Review of a minibinder against a 2OG-Fe(II) oxygenase

The binder covered a surface of strands and loops, rich in aromatic and arginine side chains, on a 2OG-Fe(II) oxygenase from Pseudomonadota. All structures and changes in binding described here were computed, not measured.

Target sequence: MTANKELRVIEHFYDAAESDSIYRRLLLEQNWPDNRYSVAGREFMLPRLQTWHADPGISYSYSNNLLQTRSWTPLLSDIRQKIEHFLNFSFNSVLVNLYRNGEDYVGWHADNEAELGERPFIASLTLGATRRFAFRHKKTAENGSILLGSGTLLVMQPDFQHHWLHSIPIDSELTQGRINLTFRKVIVPK

Starting binder, 65 residues in three helices: MSILEFIVENDFDLREVIDILIYELDILEEKQKNGEEDSEEIKKIIEELIKLLQEVSNHYYFGYQ

Modelled complex:
Amino acid sequence: MTANKELRVIEHFYDAAESDSIYRRLLLEQNWPDNRYSVAGREFMLPRLQTWHADPGISYSYSNNLLQTRSWTPLLSDIRQKIEHFLNFSFNSVLVNLYRNGEDYVGWHADNEAELGERPFIASLTLGATRRFAFRHKKTAENGSILLGSGTLLVMQPDFQHHWLHSIPIDSELTQGRINLTFRKVIVPK
Amino acid sequence: MSILEFIVENDFDLREVIDILIYELDILEEKQKNGEEDSEEIKKIIEELIKLLQEVSNHYYFGYQ
Repeated sequence: MTANKELRVIEHFYDAAESDSIYRRLLLEQNWPDNRYSVAGREFMLPRLQTWHADPGISYSYSNNLLQTRSWTPLLSDIRQKIEHFLNFSFNSVLVNLYRNGEDYVGWHADNEAELGERPFIASLTLGATRRFAFRHKKTAENGSILLGSGTLLVMQPDFQHHWLHSIPIDSELTQGRINLTFRKVIVPK
Repeated sequence: MSILEFIVENDFDLREVIDILIYELDILEEKQKNGEEDSEEIKKIIEELIKLLQEVSNHYYFGYQ
């Protein structure tokens, strides 16, 4: 497996007992919204469930997303603080994704919205089921993947979003859920 | 390479892609309603465009992954 020099993987950032406890608490606490939405009168279903949380004065209305901005919860704040201390970096937002089973997914994308800056530094915590994180180089089509198990912190280094697309592919035999916490720093206009 | 991958890799304006898909779907659905063409072929094209619209819309409206 070719290591991707723009990804840093920290296994057991939380141990098994901690990550299992956090997974169960998030599953119950997040009040997951309906994954249906409409475009020009057509109803679609997002292939995962999501919540979005950010510091006061930051909202998804600076991007095109349809998620309502929520406040930080005590649990999410505790997780953020641990990650911030470990990385010596501050974040002001988190996207929480629930993949209910292996049929939930996210397709090829990059986290490259202008409000994240030119070289975003992004941290992603996995809880629950192990899922494949696939990446593909935008220009060369070089590809690879890593398995992200429970309690794993993935750091996407500043140029990752510029060079690579990434996805969480369908895993049809998987019945267990995965929660992913993607921590970002949204650039606040002055 | 899928159509979505092509769109993302070439930095197409996703809002503009969504608008084009909606416009094309409206045209094709009117043709189907009026019985103007092979309804099975039109149905297949409509289904493919709806799937693409969903994929692009998921990315555009929920792009923070």

Initially, helix 1 lay against target W108, R136 and L165, helix 2 against A40 and R42, and helix 3 along Y37 and F44. The binder's tail reached target E113 and R184. Each variant was built on the running best, and only mutations described as kept were carried forward.

In terms of predicted binding, E29T with F62Q was a step backward from the starting design. In helix 2, threonine gave up the salt bridge to target R42. In the tail, glutamine hydrogen-bonded to target R48 but lost the phenylalanine's packing against Y37, L46, L66 and L67. Either loss could have outweighed the new bond.

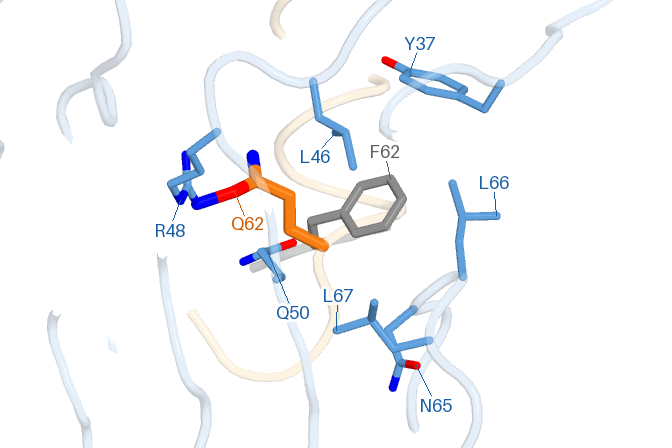
F62Q near target Y37, L46, R48 and L66, with the old side chain gray, the new one orange and target residues blue. Throughout, dashed lines are the polar contacts of just the one model drawn; some don't hold up in repeat predictions, and the text doesn't count them.

When E9F and Q65E were made together, predicted binding went up, and both were kept. In helix 1, F9 rested on target K138, giving up L165 and a salt bridge to R136. At the tail's tip, Q65 had made a backbone hydrogen bond to target R184, whereas E65 formed a salt bridge with R178, hydrogen-bonded to Y99 and N180, and lay against I168. A carboxylate suits an arginine flanked by hydrogen-bond donors, although its contribution was not isolated.

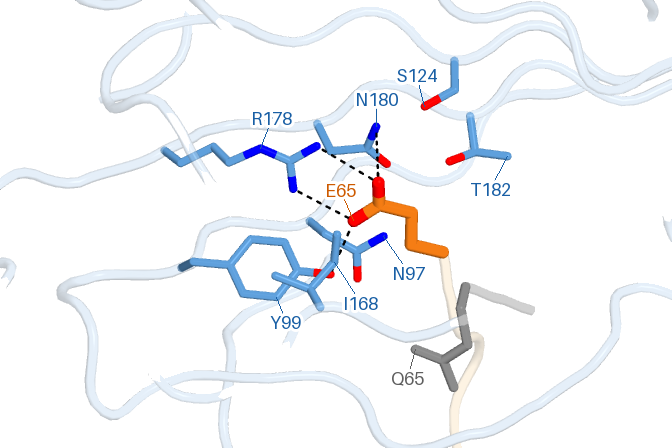
Q65E among target Y99, I168, R178 and N180.

The E29Y and Q54N pair seemed to hurt predicted binding. Tyrosine still met target R42, but a hydrogen bond and packing replaced the charge pair. In helix 3, the shorter asparagine stayed against target F44 and lost the hydrogen bonds to Y37 and the M45 backbone, suggesting that reach mattered there.

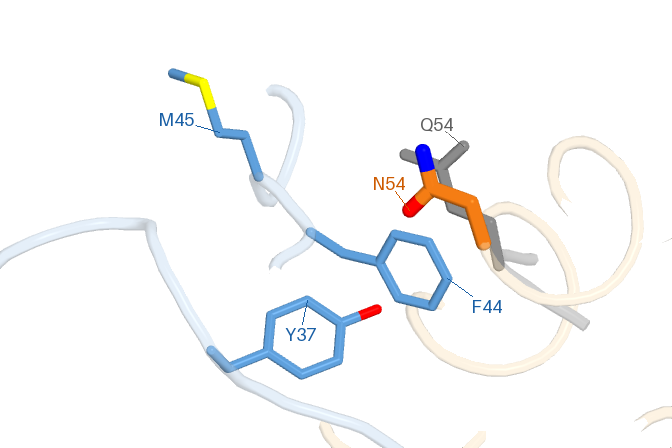
Q54N beside target Y37, F44 and M45.

In the calculations, Y60Q with E65L appeared to compromise binding severely. Binder Q60 only grazed target Y62, where tyrosine had hydrogen-bonded to S63 and N64. Binder L65 made backbone hydrogen bonds to target N97 and T182, but its hydrocarbon side chain could not replace the links to R178, Y99 and N180.

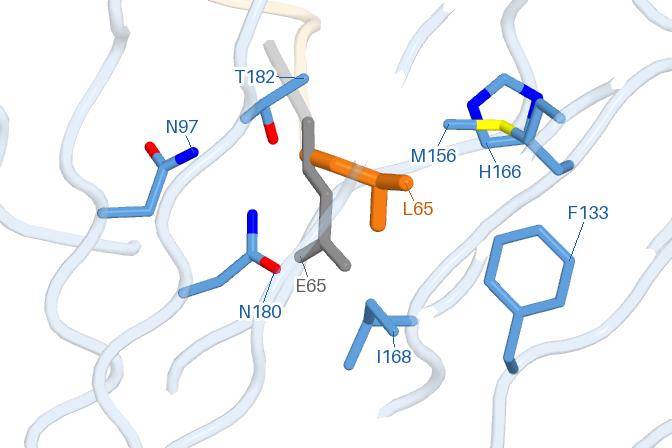
E65L among target N97, I168, N180 and T182.

For predicted binding, E5K with E29P was a large step backward, and the binder could not be placed reliably. The two glutamates had formed salt bridges with target R136 and R42, respectively. Lysine may have been repelled by the arginine, while proline may have distorted helix 2.

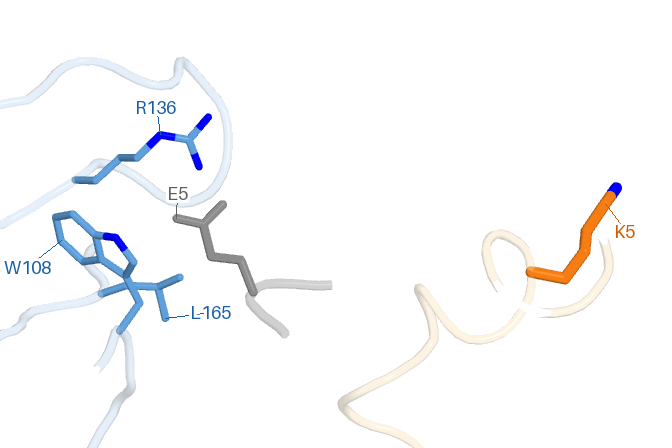
E5K laid onto the earlier design's pose, near target W108, R136 and L165.

With V8Q and Y61F in the binder, modelled binding stayed about level. Q8 touched target H109, as valine had, and added a hydrogen bond to the A110 backbone. Binder F61 preserved the packing against target Y37, V39 and L66 and the backbone bond to L66, so the tyrosine hydroxyl looked dispensable.

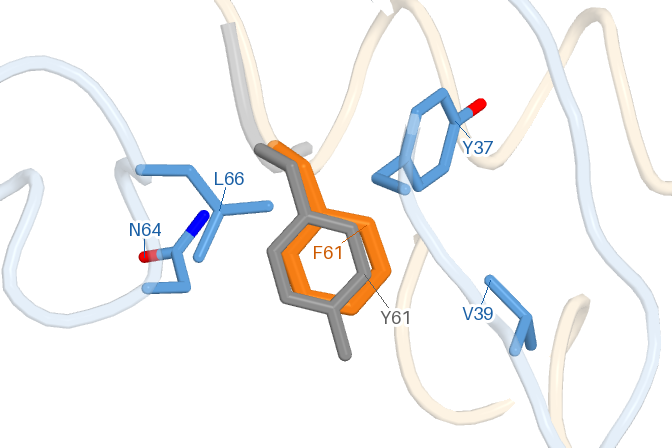
Y61F beside target Y37, V39, N64 and L66.

The F9W and E29D mutations seemed to hurt predicted binding badly, leaving no dependable model of the complex. Tryptophan may have been too bulky where F9 had met target K138, or aspartate too short to pair well with target R42.

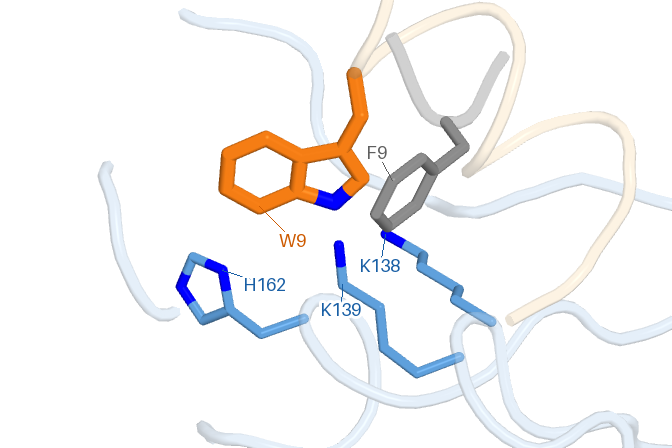
F9W laid onto the earlier design's pose, near target K138, K139 and H162.

As modelled, L4V with L53E appeared to compromise binding greatly, and the binder's position became uncertain. Binder L4 had only brushed target W108, but L53 in helix 3 had packed against target F44. Putting a charge against that nonpolar ring was a plausible cause.

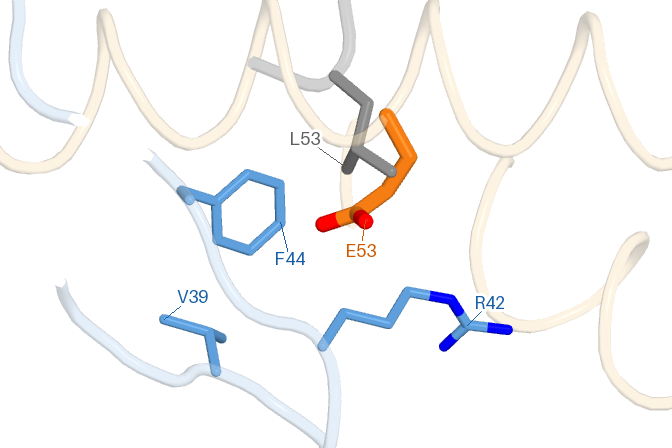
L53E near target V39, R42 and F44.

In predicted binding, Y61K with Y64M fell far behind the running best and gave no trustworthy placement. Binder Y61 had covered target Y37, V39 and L66, while binder Y64 had lain against H109, D111 and E113, hydrogen-bonding to the last. Flexible chains probably replaced these flat rings poorly.

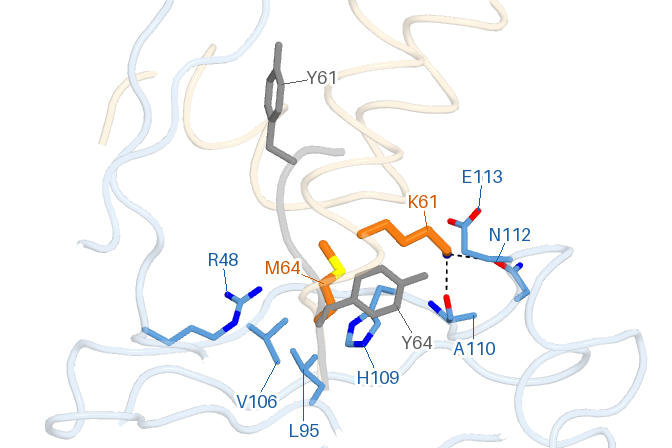
Y64M and Y61K with target R48, V106, H109 and E113.

Making F62L and E65L sent predicted binding down. Binder L62 held on to target L46 but left Y37, L66 and L67 for P47, R48 and V106. Binder L65 found packing partners in target F133, M156, H166 and I168, but lost the R178 salt bridge. The new packing apparently did not repay what the pair removed.

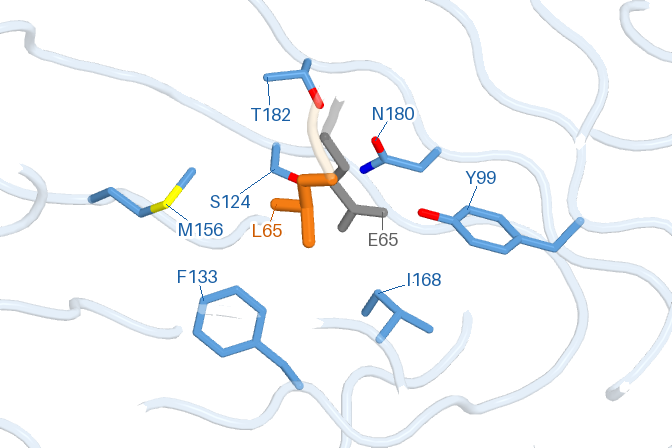
E65L among target Y99, F133, M156 and I168.

The H59W and F62L pair seemed to hurt in the predictions. Binder residue 59, late in helix 3, moved from target H109 to W108, and L62 touched only target L46 and P47. As in the earlier replacements of F62, packing against target Y37, L66 and L67 disappeared, which suggested that the ring filled this patch better.

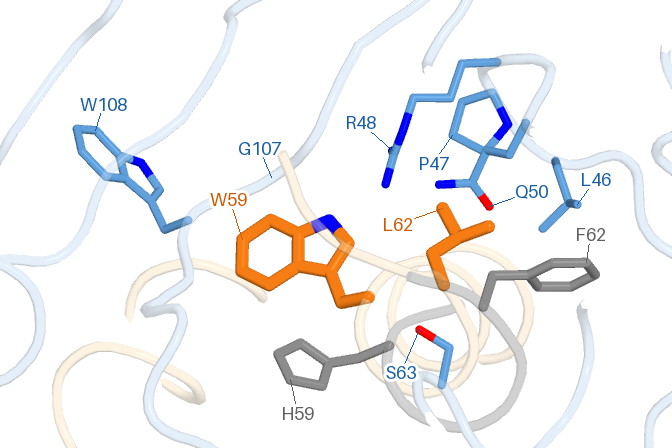
F62L and H59W with target L46, P47 and W108.

By computation, H59W with E65K appeared to compromise binding heavily, and no reliable arrangement emerged. Lysine would have brought a positive charge to where glutamate had paired with target R178. Repulsion was a reasonable explanation, though the bulky tryptophan may have contributed.

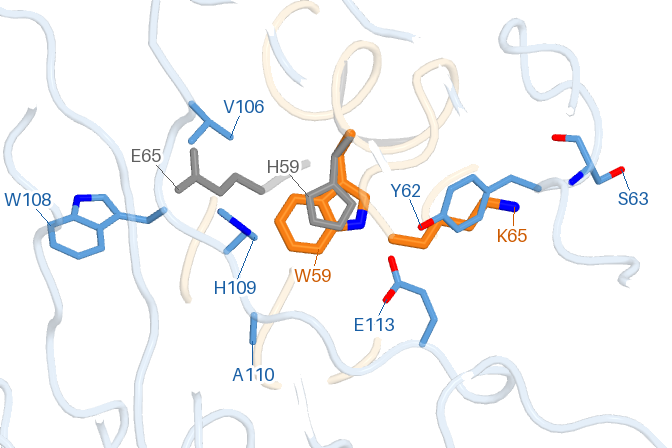
E65K and H59W laid onto the earlier design's pose, near target W108, H109 and E113.

In terms of predicted binding, H59N with Y64H was an improvement over the running best, and both were kept. Asparagine exchanged packing on target H109 for a hydrogen bond to the W108 backbone. Binder H64 retained target H109 and a backbone bond to R184, while trading D111 and E113 for V106. Compact polar side chains may have fitted this target loop better.

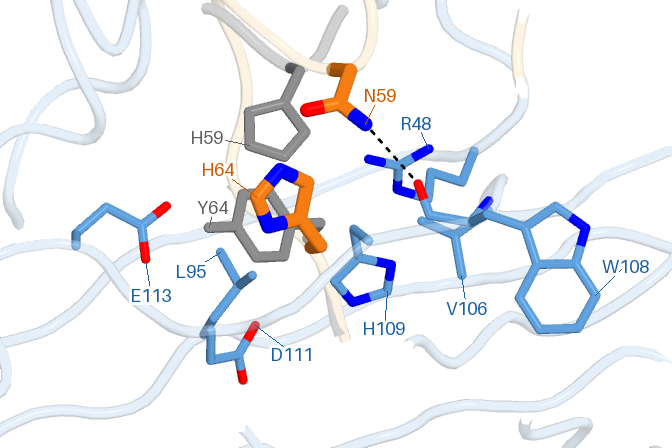
Y64H and H59N with target V106, W108, H109 and E113.

When L4V and F12I were introduced, predicted binding rose, and both were kept. Neither position, in helix 1 and the following loop, touched the target consistently before or after, so direct contacts did not explain the gain. Elsewhere, binder N58 gained a hydrogen bond to target Y105, while binder Y60 and Y61 lost theirs to target N64 and L66. The result also made L53E the likelier cause of the earlier setback involving L4V.

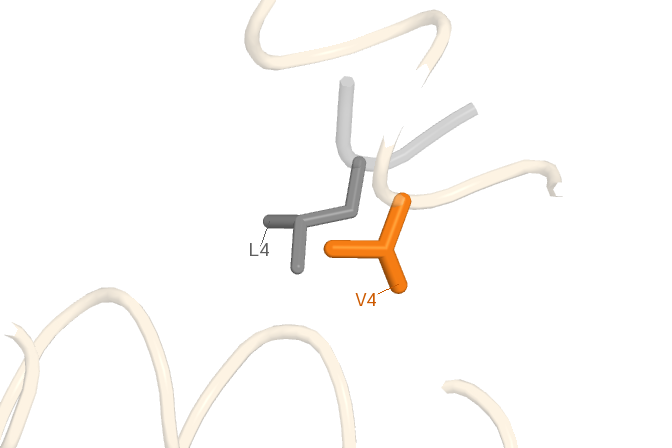
L4V, with no target residue close enough to draw.

The E5D and S39A mutations seemed to hurt predicted binding sharply, leaving the binder's placement in doubt. E5 had packed against and hydrogen-bonded to target W108, which aspartate might not reach. Binder S39, in helix 3, had no lasting target contact, so any effect there was probably indirect.

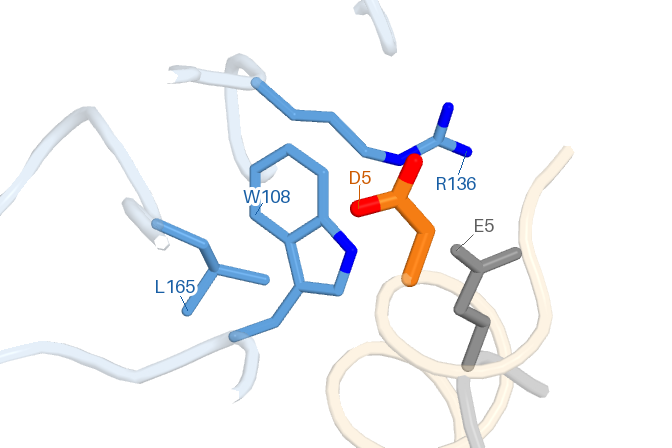
E5D laid onto the earlier design's pose, near target W108, R136 and L165.

In the calculations, R15K with K31M appeared to be neutral. Both helix 2 positions lacked stable contact with the target before and after, consistent with some tolerance away from the interface.

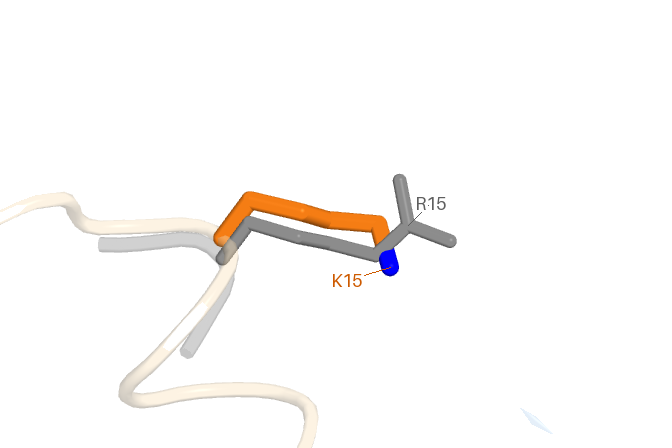
R15K, with no target residue within drawing range.

For predicted binding, E5D with R15K was neither a gain nor a loss. Binder D5 lost the hydrogen bond to target W108 and only skimmed its ring. That bond thus seemed expendable, and the earlier large drop may have reflected S39A or its combination with E5D.

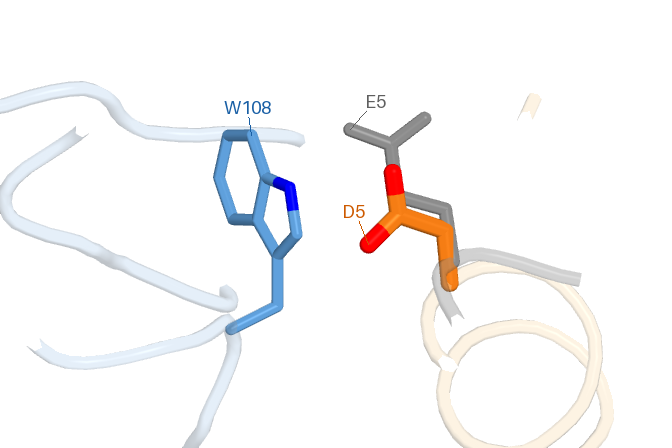
E5D beside target W108.

With V8F and E29A in place, predicted binding went down. Valine had nestled against target W108 and L165, whereas the larger phenylalanine hardly engaged either. Alanine removed the salt bridge to target R42. Both losses could have contributed.

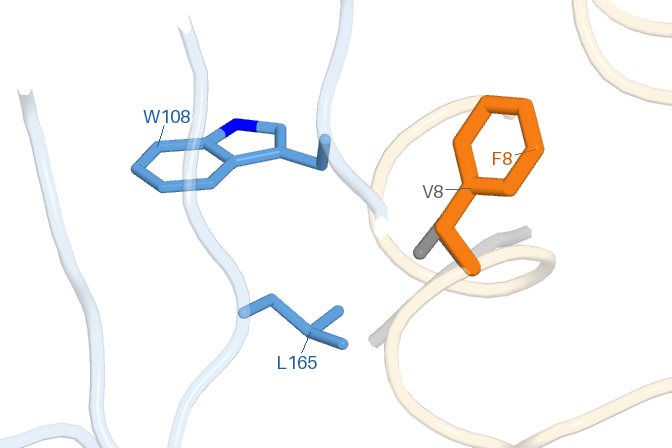
V8F beside target W108 and L165.

The best design overall carried L4V, E9F, F12I, H59N, Y64H and Q65E. It was predicted to bind far better than the start, with a confidently modelled interface.

Final sequence: MSIVEFIVFNDIDLREVIDILIYELDILEEKQKNGEEDSEEIKKIIEELIKLLQEVSNNYYFGHE

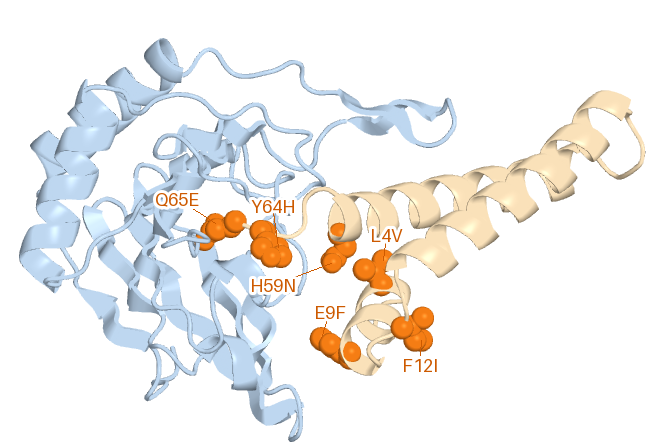
The final complex, with the target pale blue, the binder pale orange and side chains that differ from the start as orange spheres.

Because mutations came in pairs, preferences at single positions remain inferences. In the binder's tail, the predictions favored glutamate at 65 to meet target R178 and Y99, phenylalanine at 62 against target Y37, L46 and P47, and a ring at 64 beside target H109, with histidine there and asparagine at 59 as the preferred combination. Along helix 3, they favored nonpolar L53 on target F44, glutamine at 54 to reach the target M45 backbone, and tyrosine or phenylalanine at 61 on target L66. In helix 2, they favored glutamate at 29 opposite target R42, since every variant that replaced it fared worse. In helix 1, V8 and F9 finished against target W108 and L165, and glutamine at 8 was tolerated.

The predictions argued against leucine or lysine at binder position 65, removing the rings at 60, 61, 62 or 64, a charge at 53, and bulkier aromatics at 8, 9 or 59. E5K and S39A also warranted caution, as each appeared only in a variant with a large predicted loss of binding.